# Shaping a nanobody to a Lactococcus nucleotidyltransferase

The surface this nanobody covers on its target, a Lactococcus nucleotidyltransferase, spans helices, a strand and adjoining loops, and mixes hydrophobic with charged side chains.

Target sequence: MTVLTIDEIKEKVKPIAQKYNIPKVYLFGSYARNKPTENSDIDLVIDSSNILDYDILFDIKEELEEELKHHVDIIEFEVLKNNNTAKRKDFNFNVTKEMMGIL

Starting nanobody: DVQLVESGGGLVQAGGSLGLSCAASGTDVSEVHSGWYRQAPGKQREMVATSRLGISPSYADSAKGRFTISRDNAKNTVYLQMNSLKPEDTAVYYCNYIYGYRLSSVTRYWGQGTQVTVSS

In silico complex, binder last:
Amino acid sequence: MTVLTIDEIKEKVKPIAQKYNIPKVYLFGSYARNKPTENSDIDLVIDSSNILDYDILFDIKEELEEELKHHVDIIEFEVLKNNNTAKRKDFNFNVTKEMMGIL
Amino acid sequence: DVQLVESGGGLVQAGGSLGLSCAASGTDVSEVHSGWYRQAPGKQREMVATSRLGISPSYADSAKGRFTISRDNAKNTVYLQMNSLKPEDTAVYYCNYIYGYRLSSVTRYWGQGTQVTVSS
């Protein structure tokens, strides 16, 4: 696998986000920190407010992985906002702080 | 161990009502996404209703206006109230819980299903 540029990620994500009516996508993790390696996942936060069924999220993940040729991980923005247990607070803060809009 | 037990299925005449329950153990219903799915003979399983954390309940077009998903955290149970039932609602109904945060590492739990039969 190769390291993608942010522009390559944006270009490949945009048509899939449009297909599923996803209004916002953010990048986080090593790609957002500008330190990806060949083994780095592409880590995304998506606005899933228009997604009716959790199964659709798995379909989105699979389409993104096929298009990007990388392992993709997804956190829903609504889960990031509303699932703030003591264990999750530091993680949620760090993701929110580092995430960068790509859509 | 997480276990889901559906109940409340049965035989009902068209136009009638039926309430399904999905009692959970081993997890807290307030910390999971939940949903009701159904599968009729020879058809694929389809979403009926979902109750995702932080989002208003969603319904399939076939269920909208007739079915209501709800939660009772004190009983650790998710419900599906089904009104104005039609013969095409005949199916095995499954509840589903999804626990986790990152999509790559969520755990998905299914019940064994409860039969709903709507006669004309």

All structures and binding changes here are computed by a model, not measured. Residues are numbered sequentially along each chain, not by an antibody scheme. Every mutation is made in the binder, starting from the best design so far, called the incumbent.

## Trial 1

Is a colleague right that Y101R with L103E binds more poorly than the starting design?

Prediction: Yes, far more poorly. In the starting CDR3, Y101 lies against target I75, V79 and F91, and L103 against target L57, F58 and I74. Charges plausibly suit these hydrophobic patches badly, but the variant has no reliable pose to inspect.

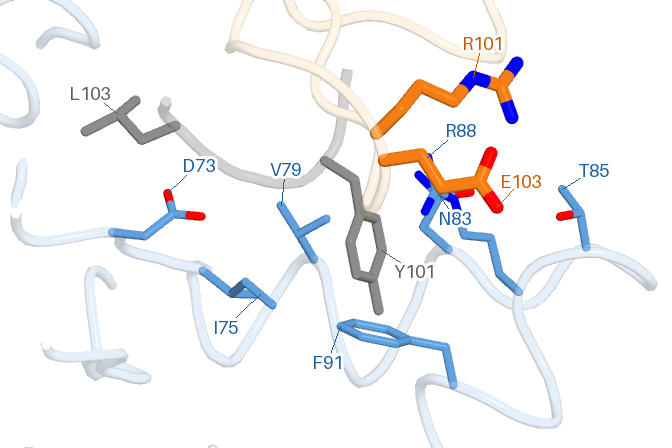
Y101R and L103E are laid onto the earlier pose near target D73, I75 and F91, with old side chains gray, new ones orange and target residues blue. Only one of the repeated predictions is pictured each time, with dashes for its possible hydrogen bonds; some don't hold up in repeat predictions, and the text doesn't count them.

## Trial 2

Should G54Y with L103I bind worse than the incumbent?

Prediction: No, better, and both mutations are kept. In CDR2, glycine only grazes target N82, whereas tyrosine covers target E78, V79, N82 and N83, a likely source of the gain. Binder I103 loses contact with target K61 and D73 but retains the backbone pairing with target I74.

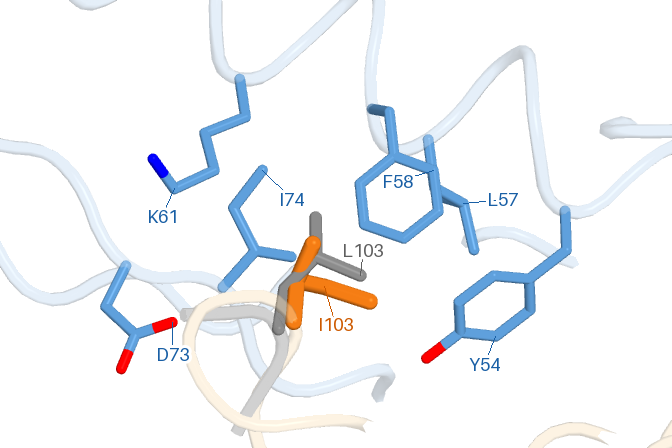
L103I is shown with target L57, F58 and I74.

## Trial 3

What happens to binding with G100I, Y101I and V106S?

Prediction: It likely drops sharply. Binder I100 reaches target V79, but I101 retains only target R88 from the tyrosine's broad footprint, and S106 leaves target Y54 and F58. The pose also shifts, so blame is hard to assign.

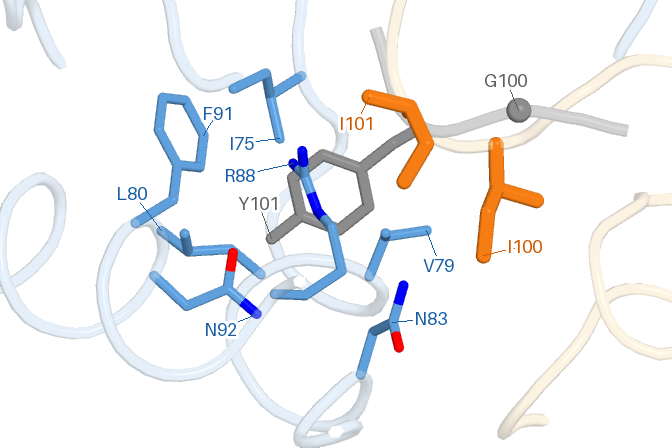
Y101I and G100I are shown with target V79, R88 and F91.

## Trial 4

Does I55Y with Y101T weaken binding, as a colleague thinks?

Prediction: Yes, it weakens. Binder Y55 adds contacts with target S48 and S49, but T101 loses target I75, N83, F91 and the hydrogen bond to N92. Threonine seems too short to replace the ring.

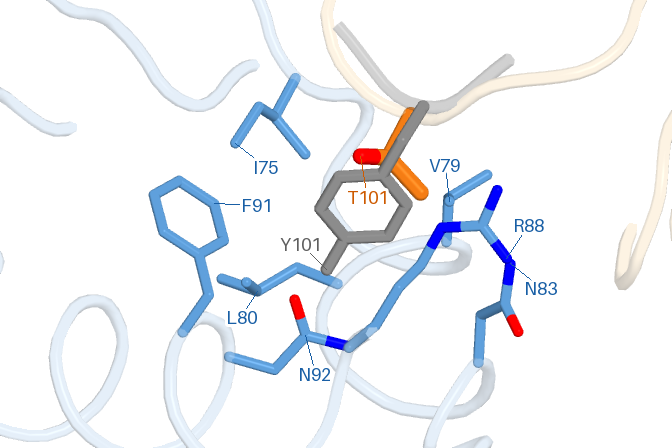
Y101T is shown with target V79, R88, F91 and N92.

## Trial 5

In choosing designs to keep, should we expect worse binding from I98Y with V106M?

Prediction: No, it should improve, and this becomes the incumbent. Binder I98 touches only target Y54; tyrosine adds target F58 and a hydrogen bond to target D55, which may explain the gain. Methionine retains valine's partners, target Y54 and F58.

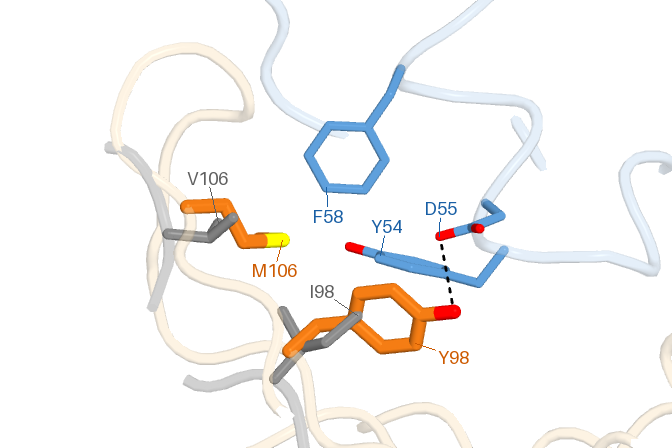
I98Y and V106M are shown with target Y54, D55 and F58.

## Trial 6

How does binding respond to I55Q with S104N?

Prediction: It likely falls steeply. Binder Q55 rests on target E78, as isoleucine does. Binder N104 picks up target K61 and keeps its backbone hydrogen bond to target D73, but loses serine's side-chain bond there, perhaps at a cost.

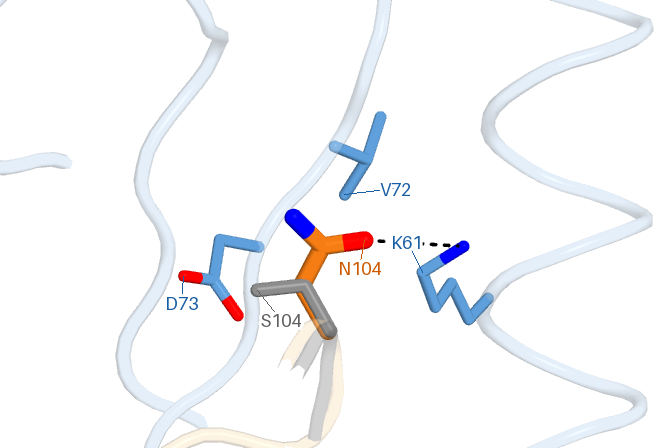
S104N is shown with target K61, V72 and D73.

## Trial 7

Is it true that S104N, S105T and T107D together bind more poorly?

Prediction: Yes, much more poorly. Binder N104 loses both hydrogen bonds to target D73, and binder Y98 parts from target D55. Binder T105 gains target F58, while position 107 still has no stable partner. Suspicion falls on S104N, shared with trial 6.

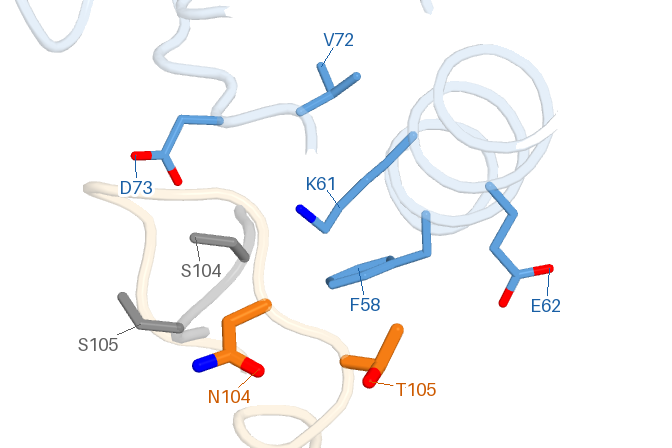
S104N and S105T are shown with target F58, K61 and D73.

## Trial 8

Should I55Q, Y99K and S105T together bind worse than the incumbent?

Prediction: No, better, and all three carry forward. The contacts do not explain it: binder position 55 still touches target E78, and 99 and 105 have no lasting partner before or after. With I55Q and S105T tolerated here, the case against S104N grows.

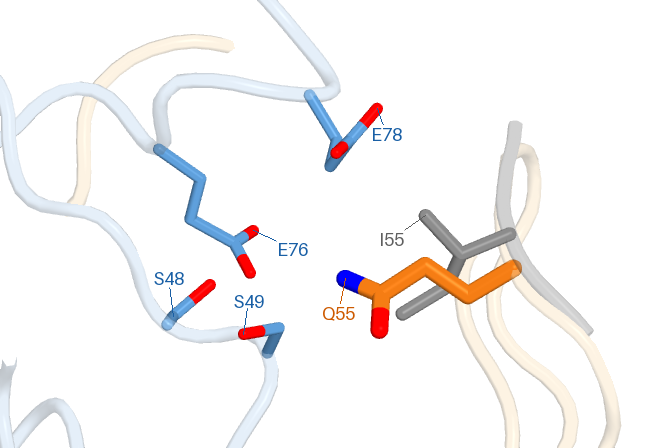
I55Q is shown with target S48, S49 and E78.

## Trial 9

What do Y54F, I103L and M106A do to binding?

Prediction: They likely reduce it greatly. Binder F54 loses target E78, A106 loses target Y54, and binder Y98 separates from target D55. A regained backbone bond from L103 to target D73 apparently cannot compensate.

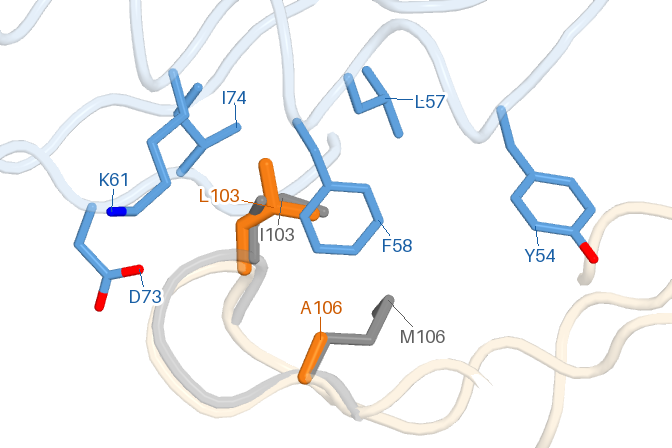
I103L and M106A are shown with target Y54, F58 and D73.

## Trial 10

A colleague expects poorer binding from H33W with Y98L; is that so?

Prediction: Yes, by a wide margin. In CDR1, tryptophan trades histidine's hydrogen bond to target Y54 for one to target E76. Binder L98 stays on target Y54 and F58 but has no hydroxyl for target D55. Either change could be responsible.

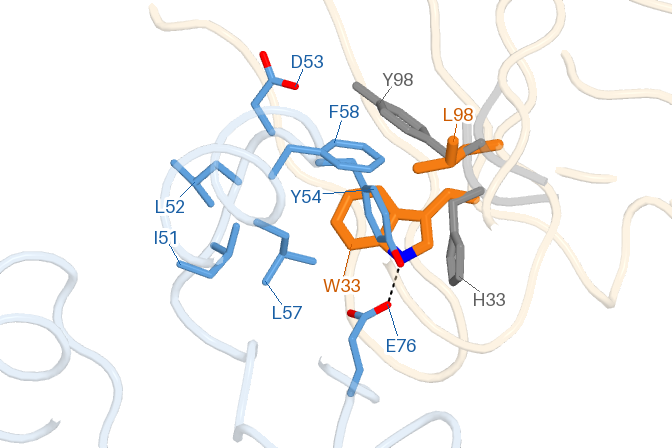
H33W and Y98L are shown with target Y54, F58 and E76.

## Trial 11

Would Y98G with I103Y bind worse than the incumbent?

Prediction: Yes, far worse. Glycine gives up target D55 and F58 and scarcely reaches target Y54, probably leaving a gap. Binder Y103 keeps the backbone pairing with target I74 but exchanges side-chain contacts with target K61 and I74 for E76.

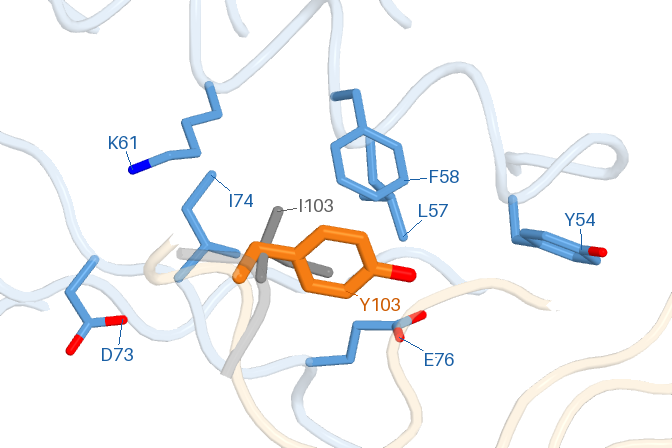
I103Y is shown with target L57, F58, I74 and E76.

## Trial 12

What happens to binding with I103L and M106V?

Prediction: It likely goes down. Binder L103 adds target Y54 and a backbone bond to D73, yet V106 and the H33 hydrogen bond both let go of target Y54. As in trial 9, methionine's reach may be missed, though I103L accompanies both losses.

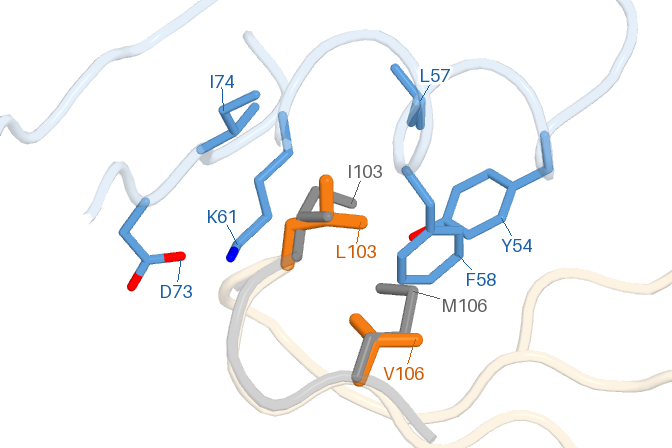
I103L and M106V are shown with target Y54, F58 and D73.

## Trial 13

Is a colleague correct that Y101H with S104R binds more poorly?

Prediction: No, binding is comparable, and the incumbent stays. Histidine's ring preserves most of tyrosine's contacts, losing target I75 but adding a hydrogen bond to N83. Binder R104 loses the side-chain bond to target D73 but forms a salt bridge with target D41, which may compensate.

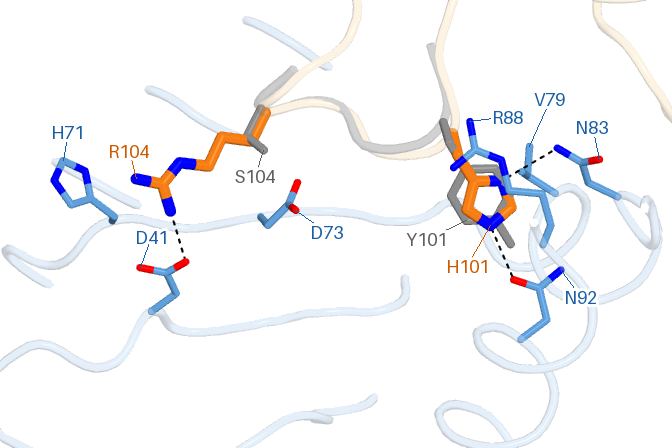
Y101H and S104R are shown with target D41, D73, N83 and N92.

## Trial 14

Should we expect S58M with M106F to bind worse?

Prediction: Yes, much worse. In CDR2, M58 extends serine's contact with target L52 to N50 and I51. Binder F106 keeps target F58 but loses Y54, so a rigid ring may fit less well than flexible methionine.

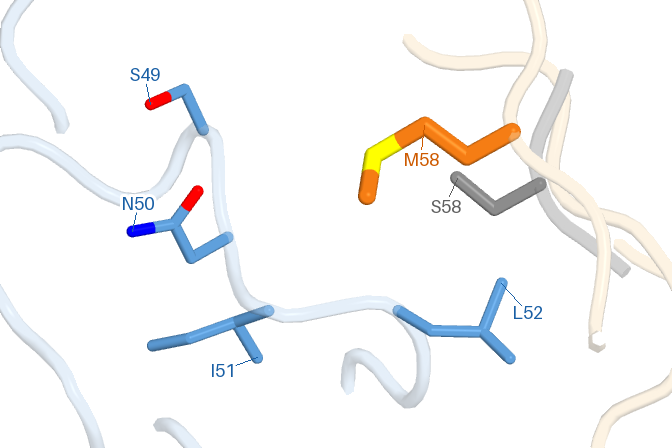
S58M is shown with target N50, I51 and L52.

## Trial 15

Where does binding go with R52L and S104T?

Prediction: Likely down. Binder R52 makes a salt bridge with target E76 and hydrogen bonds to the backbone of target S48 and I51; leucine can make none of these. Binder T104 preserves both bonds to target D73, making R52L the likelier cause.

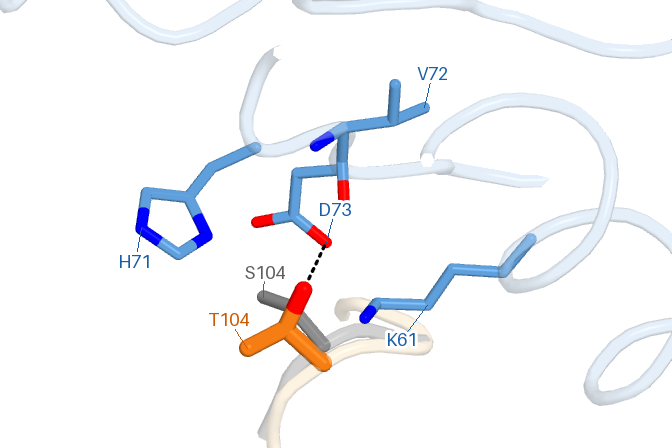
S104T is shown with target K61, V72 and D73.

## Trial 16

Does Y54K with Y98K bind more poorly, as a colleague believes?

Prediction: Yes, far more poorly. Binder K54 holds only target N82, abandoning E78, V79 and N83. Binder K98 keeps tyrosine's partners and forms a salt bridge with target D55, but charge pairing seems not to offset losing both rings.

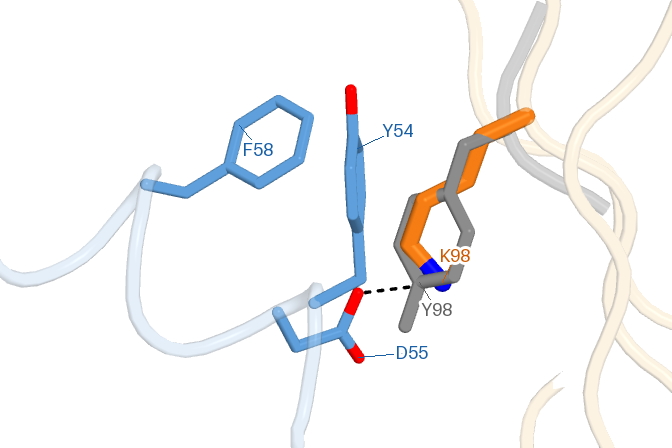
Y98K is shown with target Y54, D55 and F58.

## Trial 17

Should Y54L with S104G bind worse than the incumbent?

Prediction: Yes, considerably worse. Binder L54 touches only target N82, and G104 retains only its backbone bond to target D73. Binder Y101 also loses target I75 and N83. New polar contacts from binder R52 and Q55 to target E78 appear insufficient.

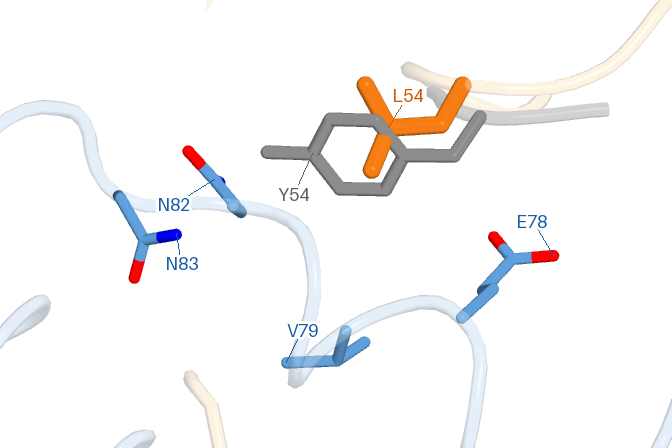
Y54L is shown with target E78, V79, N82 and N83.

## Trial 18

How does binding change with Y54G and R108N?

Prediction: It likely falls a long way. Binder G54 replaces the ring's packing with a backbone bond to target N82. In CDR3, N108 loses arginine's salt bridge to target D55 and contact with F58. Both losses probably contribute.

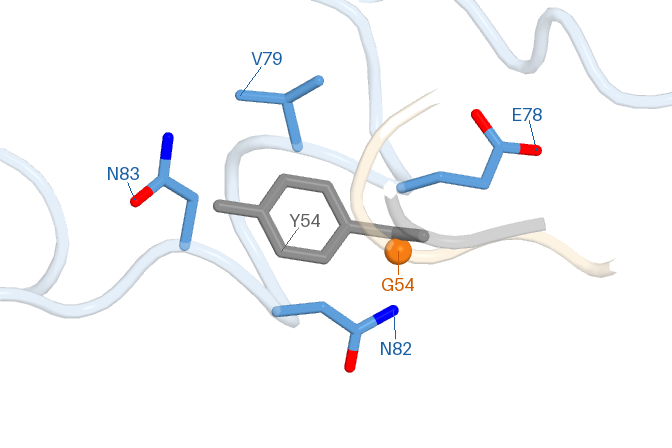
Y54G is shown with target E78, V79, N82 and N83.

## Trial 19

Is it true that Y98L with R108Y weakens binding?

Prediction: Yes, greatly. Binder L98 again loses target D55. Binder Y108 lies against target Y54 and F58 and hydrogen-bonds to D55, but cannot form a salt bridge. Target D55 may want both its original partners.

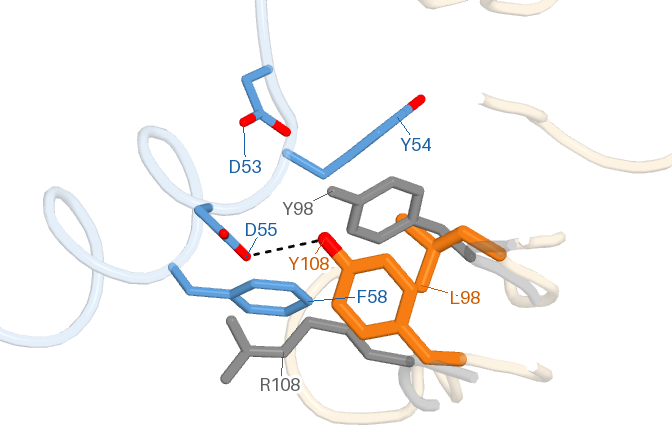
R108Y and Y98L are shown with target Y54, D55 and F58.

## What this target wants

The best design comes from trial 8. It carries G54Y, I55Q, I98Y, Y99K, L103I, S105T and V106M, and is predicted to bind far better than the start, with a confidently modelled interface.

Final nanobody: DVQLVESGGGLVQAGGSLGLSCAASGTDVSEVHSGWYRQAPGKQREMVATSRLYQSPSYADSAKGRFTISRDNAKNTVYLQMNSLKPEDTAVYYCNYYKGYRISTMTRYWGQGTQVTVSS

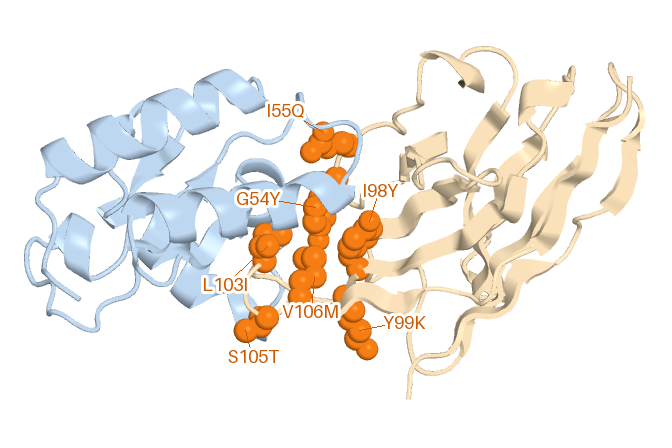
The final complex has the target in pale blue, the binder in pale orange and side chains that differ from the start as orange spheres.

Mutations always come in groups here, so single-position preferences are inferences. The predictions favor tyrosine at binder 54, covering target E78, V79, N82 and N83, and at binder 98, joining the target's Y54 and F58 rings to D55. Binder 101 suits an aromatic ring near target F91: tyrosine, or perhaps histidine. The hydrophobic patch around target F58 suits isoleucine at binder 103 and methionine at 106.

They also favor retaining binder R52, R102 and R108 opposite target E76, D73 and D55, and serine at 104 beside target D73, although arginine there is tolerated alongside Y101H. Binder H33 holds target Y54, while framework Y37 and M47, never varied, meet target D53.

The predictions argue against shrinking the rings at binder 54, 98 and 101 to aliphatic side chains, placing asparagine at 104, or charging 101 and 103 together. New contacts seldom appear to repay the loss of these anchors.